Designing a minibinder against a Sphingomonas DUF4440 protein

The surface covered by the binder was made largely of β-strands, with a loop at its edge and hydrophobic side chains lying among polar ones. It belonged to a DUF4440 domain-containing protein from an unclassified Sphingomonas, and the sequence used may represent a single domain. Every structure here was computed, and every statement about binding was drawn from those models rather than from measurement.

Target sequence: MKIEVGQREIIDVIERFWRAMDARDTVTASTLVASDLIVIDAFAPFHWAGANSFNRWVDSLWAFCDSNDISVGQTTLRAPSRLNIAGDHGYVVSPAIMASARGNELVSQQGMVITTLRRLDGAWRIATLVWAGR

Starting binder, a helical protein of 85 residues: SREAREFAAAWAEVIHEGGLSPVHVRAIIAVLEAQLARTGRDTPESRETIERLRRAKRESRGRLVRLPAEDAQALAALIARVTLR

This is the structural model for those sequences.
């Protein structure tokens, strides 16, 4: 699949987002998401929407990591299995590996990251983020 | 076993294609060294594998750390042996 300029911009936003999240740089990550972000993830409460959803998801994520003794992890995204752009809307499905250190062991989980994006004021922002376990 | 091969393959992909942050590399090394010391399985081969990772971290100068496929497979195999046993 040949990646066009608009597709490259979207892939770049998603990669920059996960690089920031992996570095625990939530300030940078917050600049890459829409104010009305929706997140679905594999730990309670599984769904974050509405006011301050990004920060509430991040708080839950760090609490989940602390509860499971996860000290550091990172996200490896593979080439998108699906990438559609229609006007100011994007839809991307990316196979991913989440690799981390949990206590005295190294763990990994595979799944799909589903991302929707909107172009707002000339910039692409993540509007919906879903982790779908394999 | 199939689970062991899948685990090692995932880690090899992370190391070779994905790249590792310097912080993650430090954590990986710490876990490996602690586990090898605890189990008495520290060998010249395991030390060489860890040292290649240390060198790659130094050479990355703060960027993502990637190993060539052969080295990534060796490190992933070490990770699997330490973790799944």
């Amino acid at each position: 699949m040949k990646i066009e300029v608009g597709q490259r911009e979207i892939i770049d936003v998603i990669e920059r987002f996960w690089r920031a999240m992996d570095a625990r740089d939530t300030v940078t990550a917050s600049t890459l998401v829409a104010s009305d972000l929706i997140v679905i993830d594999a730990f309670a409460p599984f769904h974050w929407a509405g006011a301050n959803s990004f920060n509430r998801w991040v708080d839950s994520l760090w609490a989940f990591c602390d509860s499971n003794d996860i000290s550091v992890g990172q996200t490896t995204l593979r080439a998108p299995s699906r990438l559609n752009i229609a006007g100011d809307h994007g839809y991307v499905v990316s196979p991913a590996i989440m690799a981390s250190a949990r206590g005295n062991e190294l763990v990994s989980q595979q799944g799909m990251v589903i991302t929707t994006l909107r172009r707002l004021d000339g910039a692409w922002r993540i509007a919906t983020l879903v982790w779908a376990g394999r | 076993s199939r689970e062991a091969r899948e685990f090692a393959a995932a880690w090899a992909e992370v190391i070779h294609e994905g790249g590792l942050s310097p912080v993650h590399v430090r954590a990986i090394i710490a876990v490996l060294e602690a586990q090898l010391a605890r189990t008495g399985r520290d060998t010249p081969e395991s030390r060489e594998t860890i040292e290649r990772l240390r060198r790659a971290k130094r050479e990355s100068r703060g960027r993502l750390v990637r190993l060539p496929a052969e080295d990534a497979q060796a490190l992933a195999a070490l990770i699997a042996r330490v973790t799944l046993r």

In each step, replacements were made in the template, the highest-ranking binder up to that point, and the variant was compared with it. The starting binder was the first template.

Step 1. Ala9→Asp left predicted binding essentially unchanged. Neither residue at this site in the binder's first helix made lasting contact with the target, which probably explains why the added charge was tolerated. Ala9 was retained.

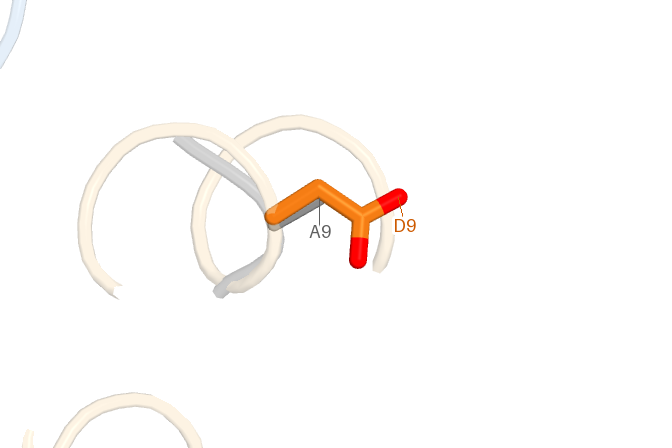
Ala9→Asp, with the old side chain in gray and the new in orange; target residues, blue in the close-ups, are too distant to appear here. In every panel, a dashed line is a polar contact in that particular model; the discussion ignores those that don't recur across predictions.

Step 2. Gly18→Gln gave a much poorer predicted binder and was discarded. Gly18, at the end of the first helix, had only grazed target Thr76, yet the variant could not be placed reliably on the target. Glycine may have allowed a backbone turn or close approach that glutamine could not.

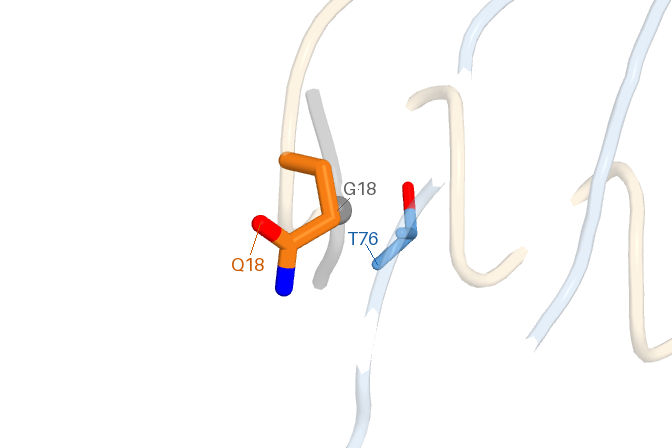
Gly18→Gln beside target Thr76.

Step 3. Glu13→Asp was predicted to weaken binding greatly. In the first helix, Glu13 had rested against target Arg78 and Ile97 and formed a salt bridge with the arginine; with aspartate, the binding mode became uncertain. The charge was conserved, so the missing methylene group probably mattered for reach. Glu13 stayed.

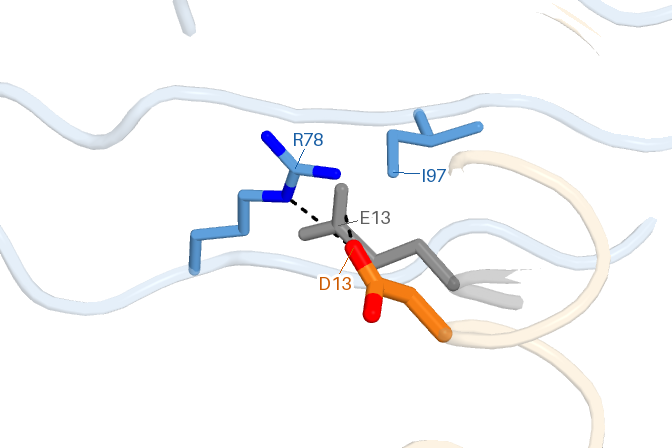
Glu13→Asp with target Arg78 and Ile97.

Step 4. With Ala10→Met, the design ranked about level with the template. Methionine kept this first-helix position against target Ile97 and also reached Gln110. There was evidently room for it, but the extra contact brought no clear benefit, and it was not adopted.

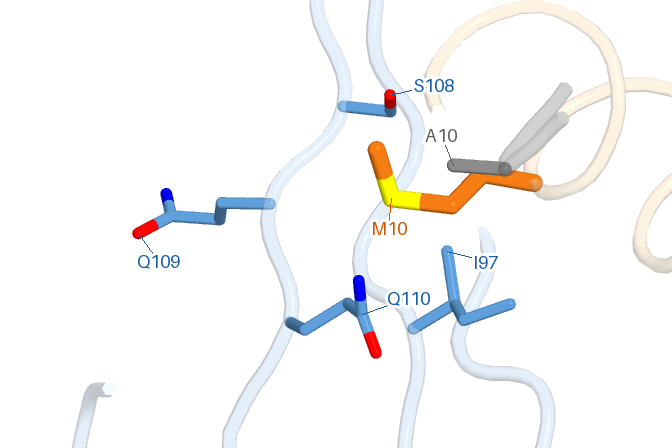
Ala10→Met near target Ile97, Ser108, Gln109 and Gln110.

Step 5. Phe7→Met made little difference to predicted binding. The ring had lain against target Val107, whereas methionine found no consistent partner, suggesting that this first-helix contact contributed little. The template was unchanged.

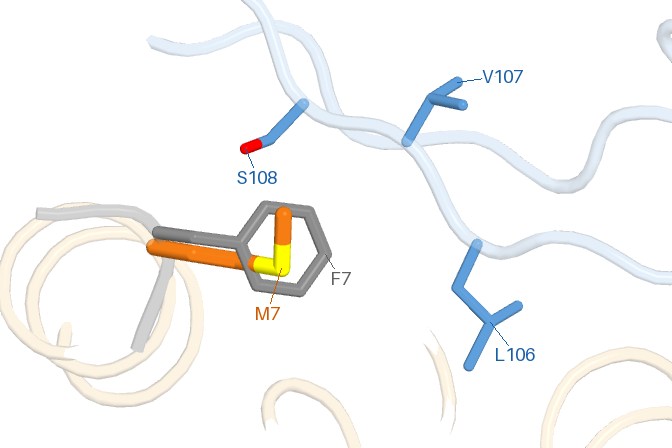
Phe7→Met near target Leu106, Val107 and Ser108.

Step 6. Ser21→Leu + Thr83→His was expected to be a stronger binder and became the template. In the loop after the first helix, Leu21 kept serine's backbone hydrogen bond to target Gln74 and added side-chain contact with target Asp22 and Ala23. In the fourth helix, His83 formed a hydrogen bond to the backbone of target Leu106, a residue that threonine had only brushed. Binder Ala27 also took over from Val23 against target Val72. Either replacement, or both, could have supplied the gain.

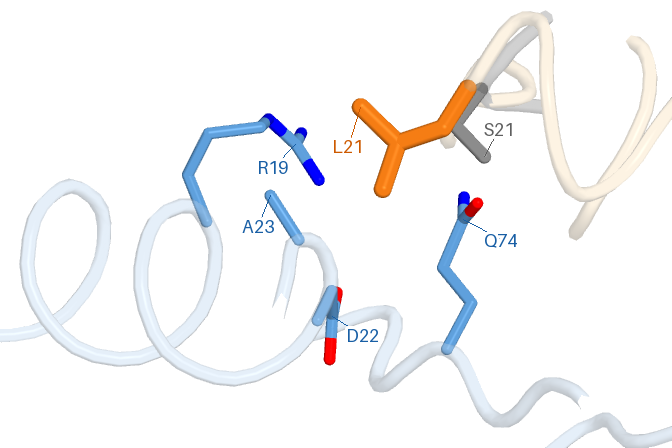
Ser21→Leu among target Arg19, Asp22, Ala23 and Gln74.

Step 7. Leu32→Phe ranked far lower and was dropped. Leu32, in the second helix, had touched target Leu106, but the variant yielded no dependable model of the complex. Both side chains are hydrophobic, so the size or shape of the ring was the likelier problem.

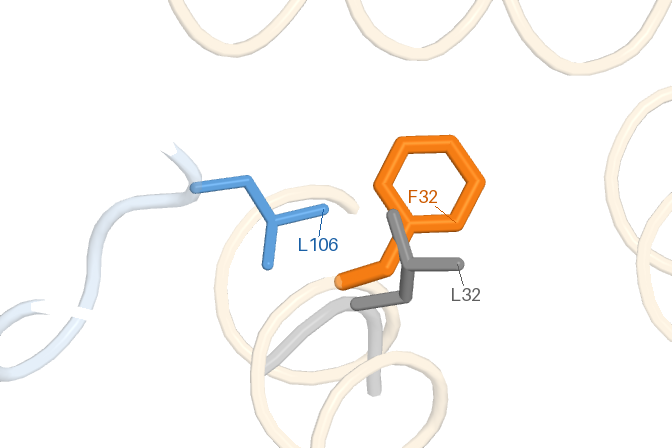
Leu32→Phe beside target Leu106.

Step 8. Ala10→Thr + Leu20→Tyr was a poorer predicted binder and was not kept. Thr10 stayed against target Ile97 and gained a hydrogen bond to Gln110, while Tyr20, in the loop, leaned on target Gln74 and Ala99. Binder Phe7 and Val14 picked up target Ser108 and Thr76, respectively. However, binder Trp11 lost target Val107, and binder Glu13 no longer nestled against Arg78 and Ile97. The first helix may have shifted at a net cost, though neither replacement could be singled out.

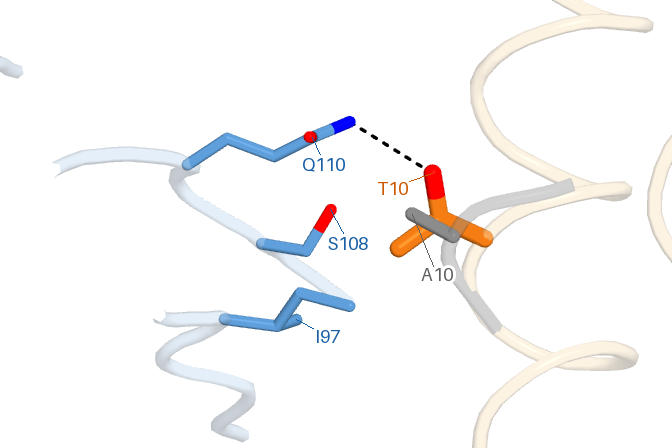
Ala10→Thr with target Ile97, Ser108 and Gln110.

Step 9. Leu20→Gln was expected to be a far weaker binder, so leucine remained. Leu20 had made only glancing contact with target Gln74, too little to explain why the variant lacked a credible docked position. Leucine may instead have supported the binder's own loop.

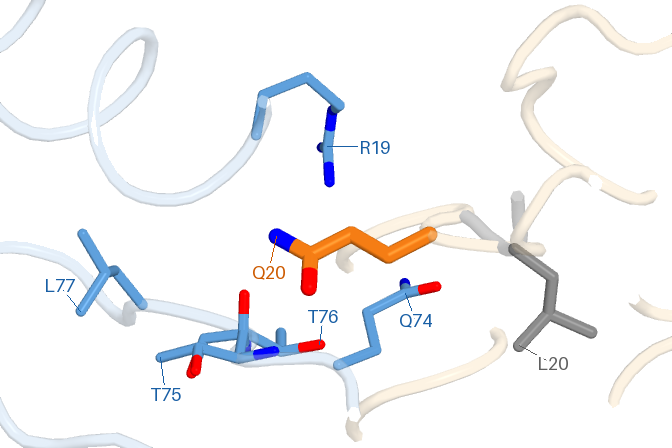
Leu20→Gln, overlaid on the template's pose, near target Arg19 and Gln74 through Leu77.

Step 10. Ala37→Glu ranked higher and was carried forward. Neither side chain at this second-helix position engaged the target consistently, so the contacts did not explain the gain. An effect on the helix or on overall charge was possible.

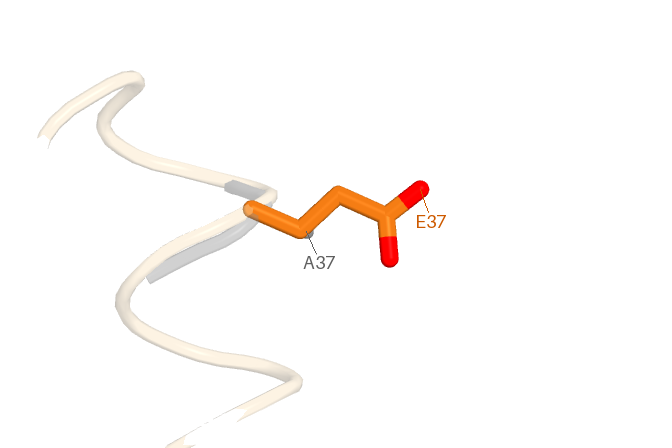
Ala37→Glu, with no target residue near enough to be drawn.

Step 11. Leu21→Thr was predicted to weaken binding sharply. The contacts with target Asp22 and Ala23 disappeared, and the backbone hydrogen bond to Gln74 gave way to a faint touch. Serine had supported that bond, so threonine's branching next to the backbone may have disturbed the loop. Leu21 was kept.

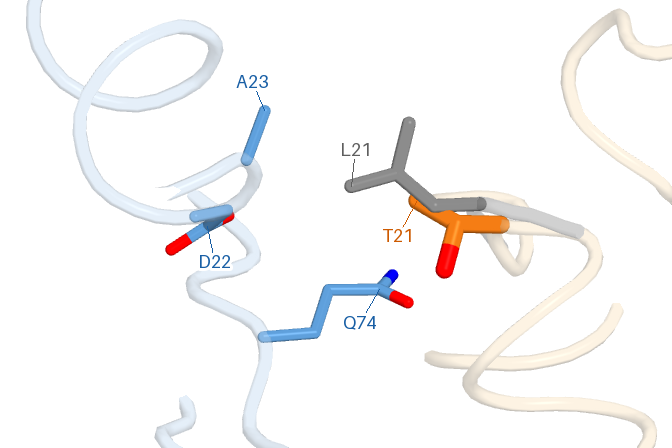
Leu21→Thr with target Asp22, Ala23 and Gln74.

Step 12. Glu6→Asp + Trp11→Leu, both in the first helix, ranked far below the template and was set aside. Glu6 had only skimmed target Gln110, whereas Trp11 had spread across Ala99, Leu106, Val107 and Ser108. The variant had no well-defined binding mode. Loss of the broad indole ring was the more plausible cause, but the replacements were not tried separately.

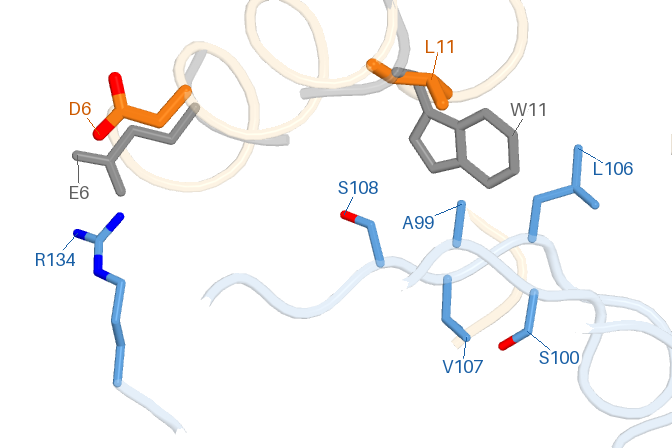
Glu6→Asp + Trp11→Leu, overlaid on the template's pose, with target residues including Ala99, Leu106, Val107 and Ser108.

Step 13. Gly19→Thr produced a much poorer predicted binder. The backbone of Gly19 had formed a hydrogen bond with target Gln74, and with threonine the binder's position became unreliable. This loop probably needed a conformation accessible to glycine but difficult for a β-branched residue. Glycine was retained.

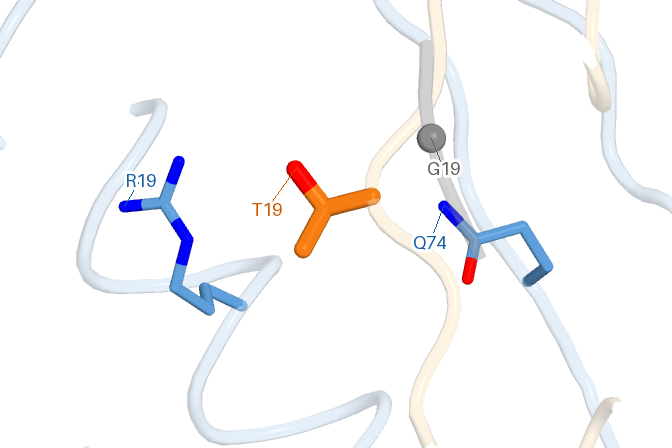
Gly19→Thr near target Arg19 and Gln74.

Step 14. Ile28→Met ranked lower and was not adopted. Both side chains reached from the second helix to target Leu106, so no lost contact accounted for the decline. The more rigid isoleucine may simply have fitted better.

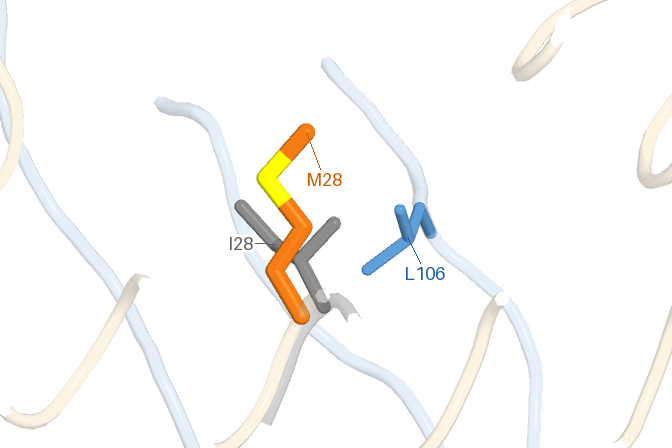
Ile28→Met against target Leu106.

Step 15. Leu32→Ala was expected to be a much weaker binder. It removed most of the side chain that had met target Leu106, and no convincing complex emerged. Together with step 7, this suggested a space suited to leucine, with both larger and smaller residues fitting badly. The template stood.

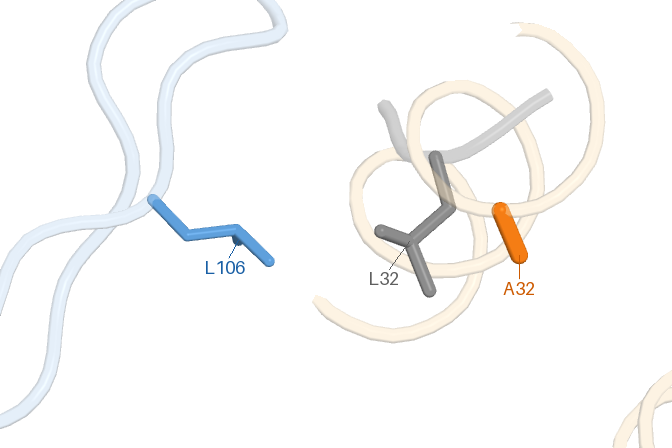
Leu32→Ala beside target Leu106.

Step 16. Ala34→Arg was predicted to strengthen binding and entered the template. Alanine had no regular contact with the target, but arginine extended from the second helix to form a hydrogen bond with target Asn104. Its length and hydrogen-bond donors appeared well suited to this polar loop.

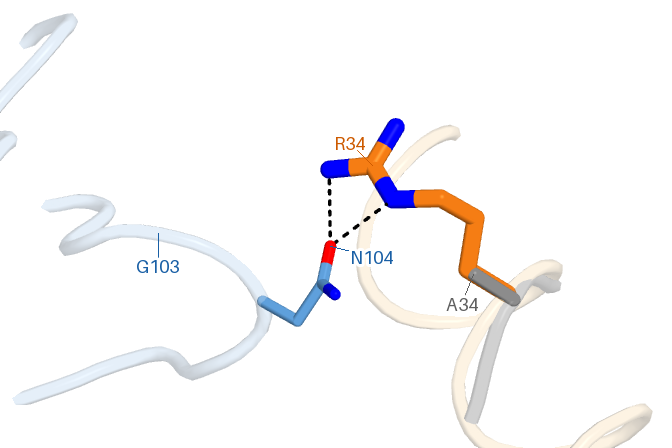
Ala34→Arg near target Gly103 and Asn104.

Step 17. His24→Phe gave a better predicted binder and was carried forward. In the second helix, histidine had contacted target Val72 and Gln74, with hydrogen bonds to Gln74 and the Gly73 backbone. Phenylalanine gave up those bonds but covered Ala99 and Ser100 as well as Val72 and Gln74. The broader nonpolar coverage apparently outweighed them. Binder Ala27 also lost target Val72, and binder Leu32 lost target Leu106, hinting that Leu32 mattered chiefly within the binder's fold.

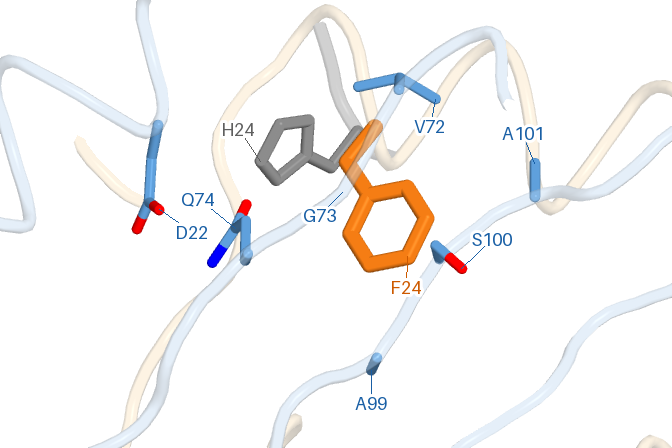
His24→Phe with target residues including Val72, Gly73, Gln74, Ala99 and Ser100.

Step 18. With His83→Tyr, the design ranked lower, and histidine was kept. The hydrogen bond to the backbone of target Leu106 was lost, leaving only light contact with Glu105, Leu106 and Val107. Like the original threonine, tyrosine apparently could not place its polar group where histidine did.

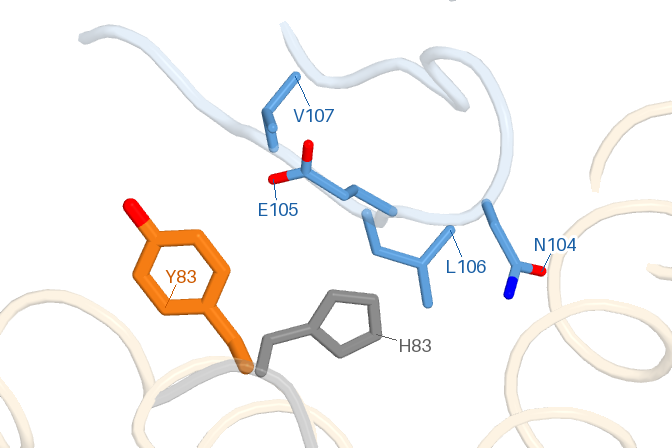
His83→Tyr near target Asn104, Glu105, Leu106 and Val107.

The best design overall was the template from step 17, carrying Ser21→Leu + His24→Phe + Ala34→Arg + Ala37→Glu + Thr83→His. It ranked far higher than the starting binder, and its interface was predicted with confidence.

Final sequence: SREAREFAAAWAEVIHEGGLLPVFVRAIIAVLERQLERTGRDTPESRETIERLRRAKRESRGRLVRLPAEDAQALAALIARVHLR

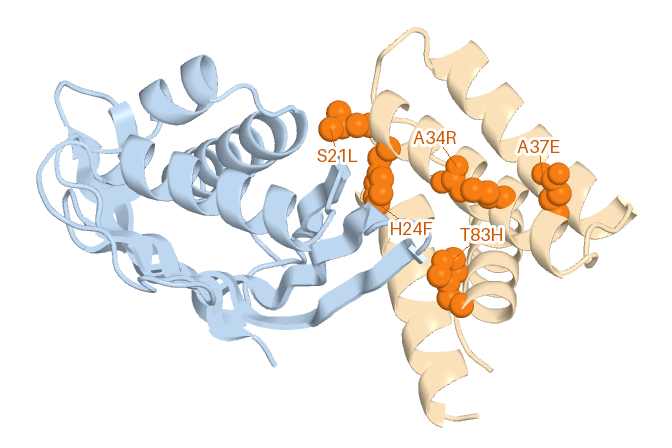
The final complex, with the target in pale blue, the binder in pale orange and the side chains that differ from the start as orange spheres.

Against this target, the predictions favored hydrophobic coverage of the strands. Binder Trp11, Ile28, Val31 and Ile79 gathered around target Leu106, binder Ala10 and Val14 met target Ile97, and the ring of binder Phe24 spanned target Val72 to Ala99. Around this patch, they favored polar groups of suitable reach: binder Glu13 for target Arg78, binder Arg34 and Gln35 for target Asn104, and binder His83 for the Leu106 backbone. Target Gln74 was held by backbone hydrogen bonds from a binder loop that did best with Gly18, Gly19, Leu20 and Leu21. Glu37 was also favored, for reasons the contacts did not reveal.

The predictions argued against replacing those loop glycines, β-branching at binder position 21, shortening Glu13, resizing Leu32, and using methionine at 28 or tyrosine at 83. Shrinking Trp11 was suspect, although never tested alone. Binder positions 7, 9 and 10 each tolerated a replacement without a clear gain in predicted binding.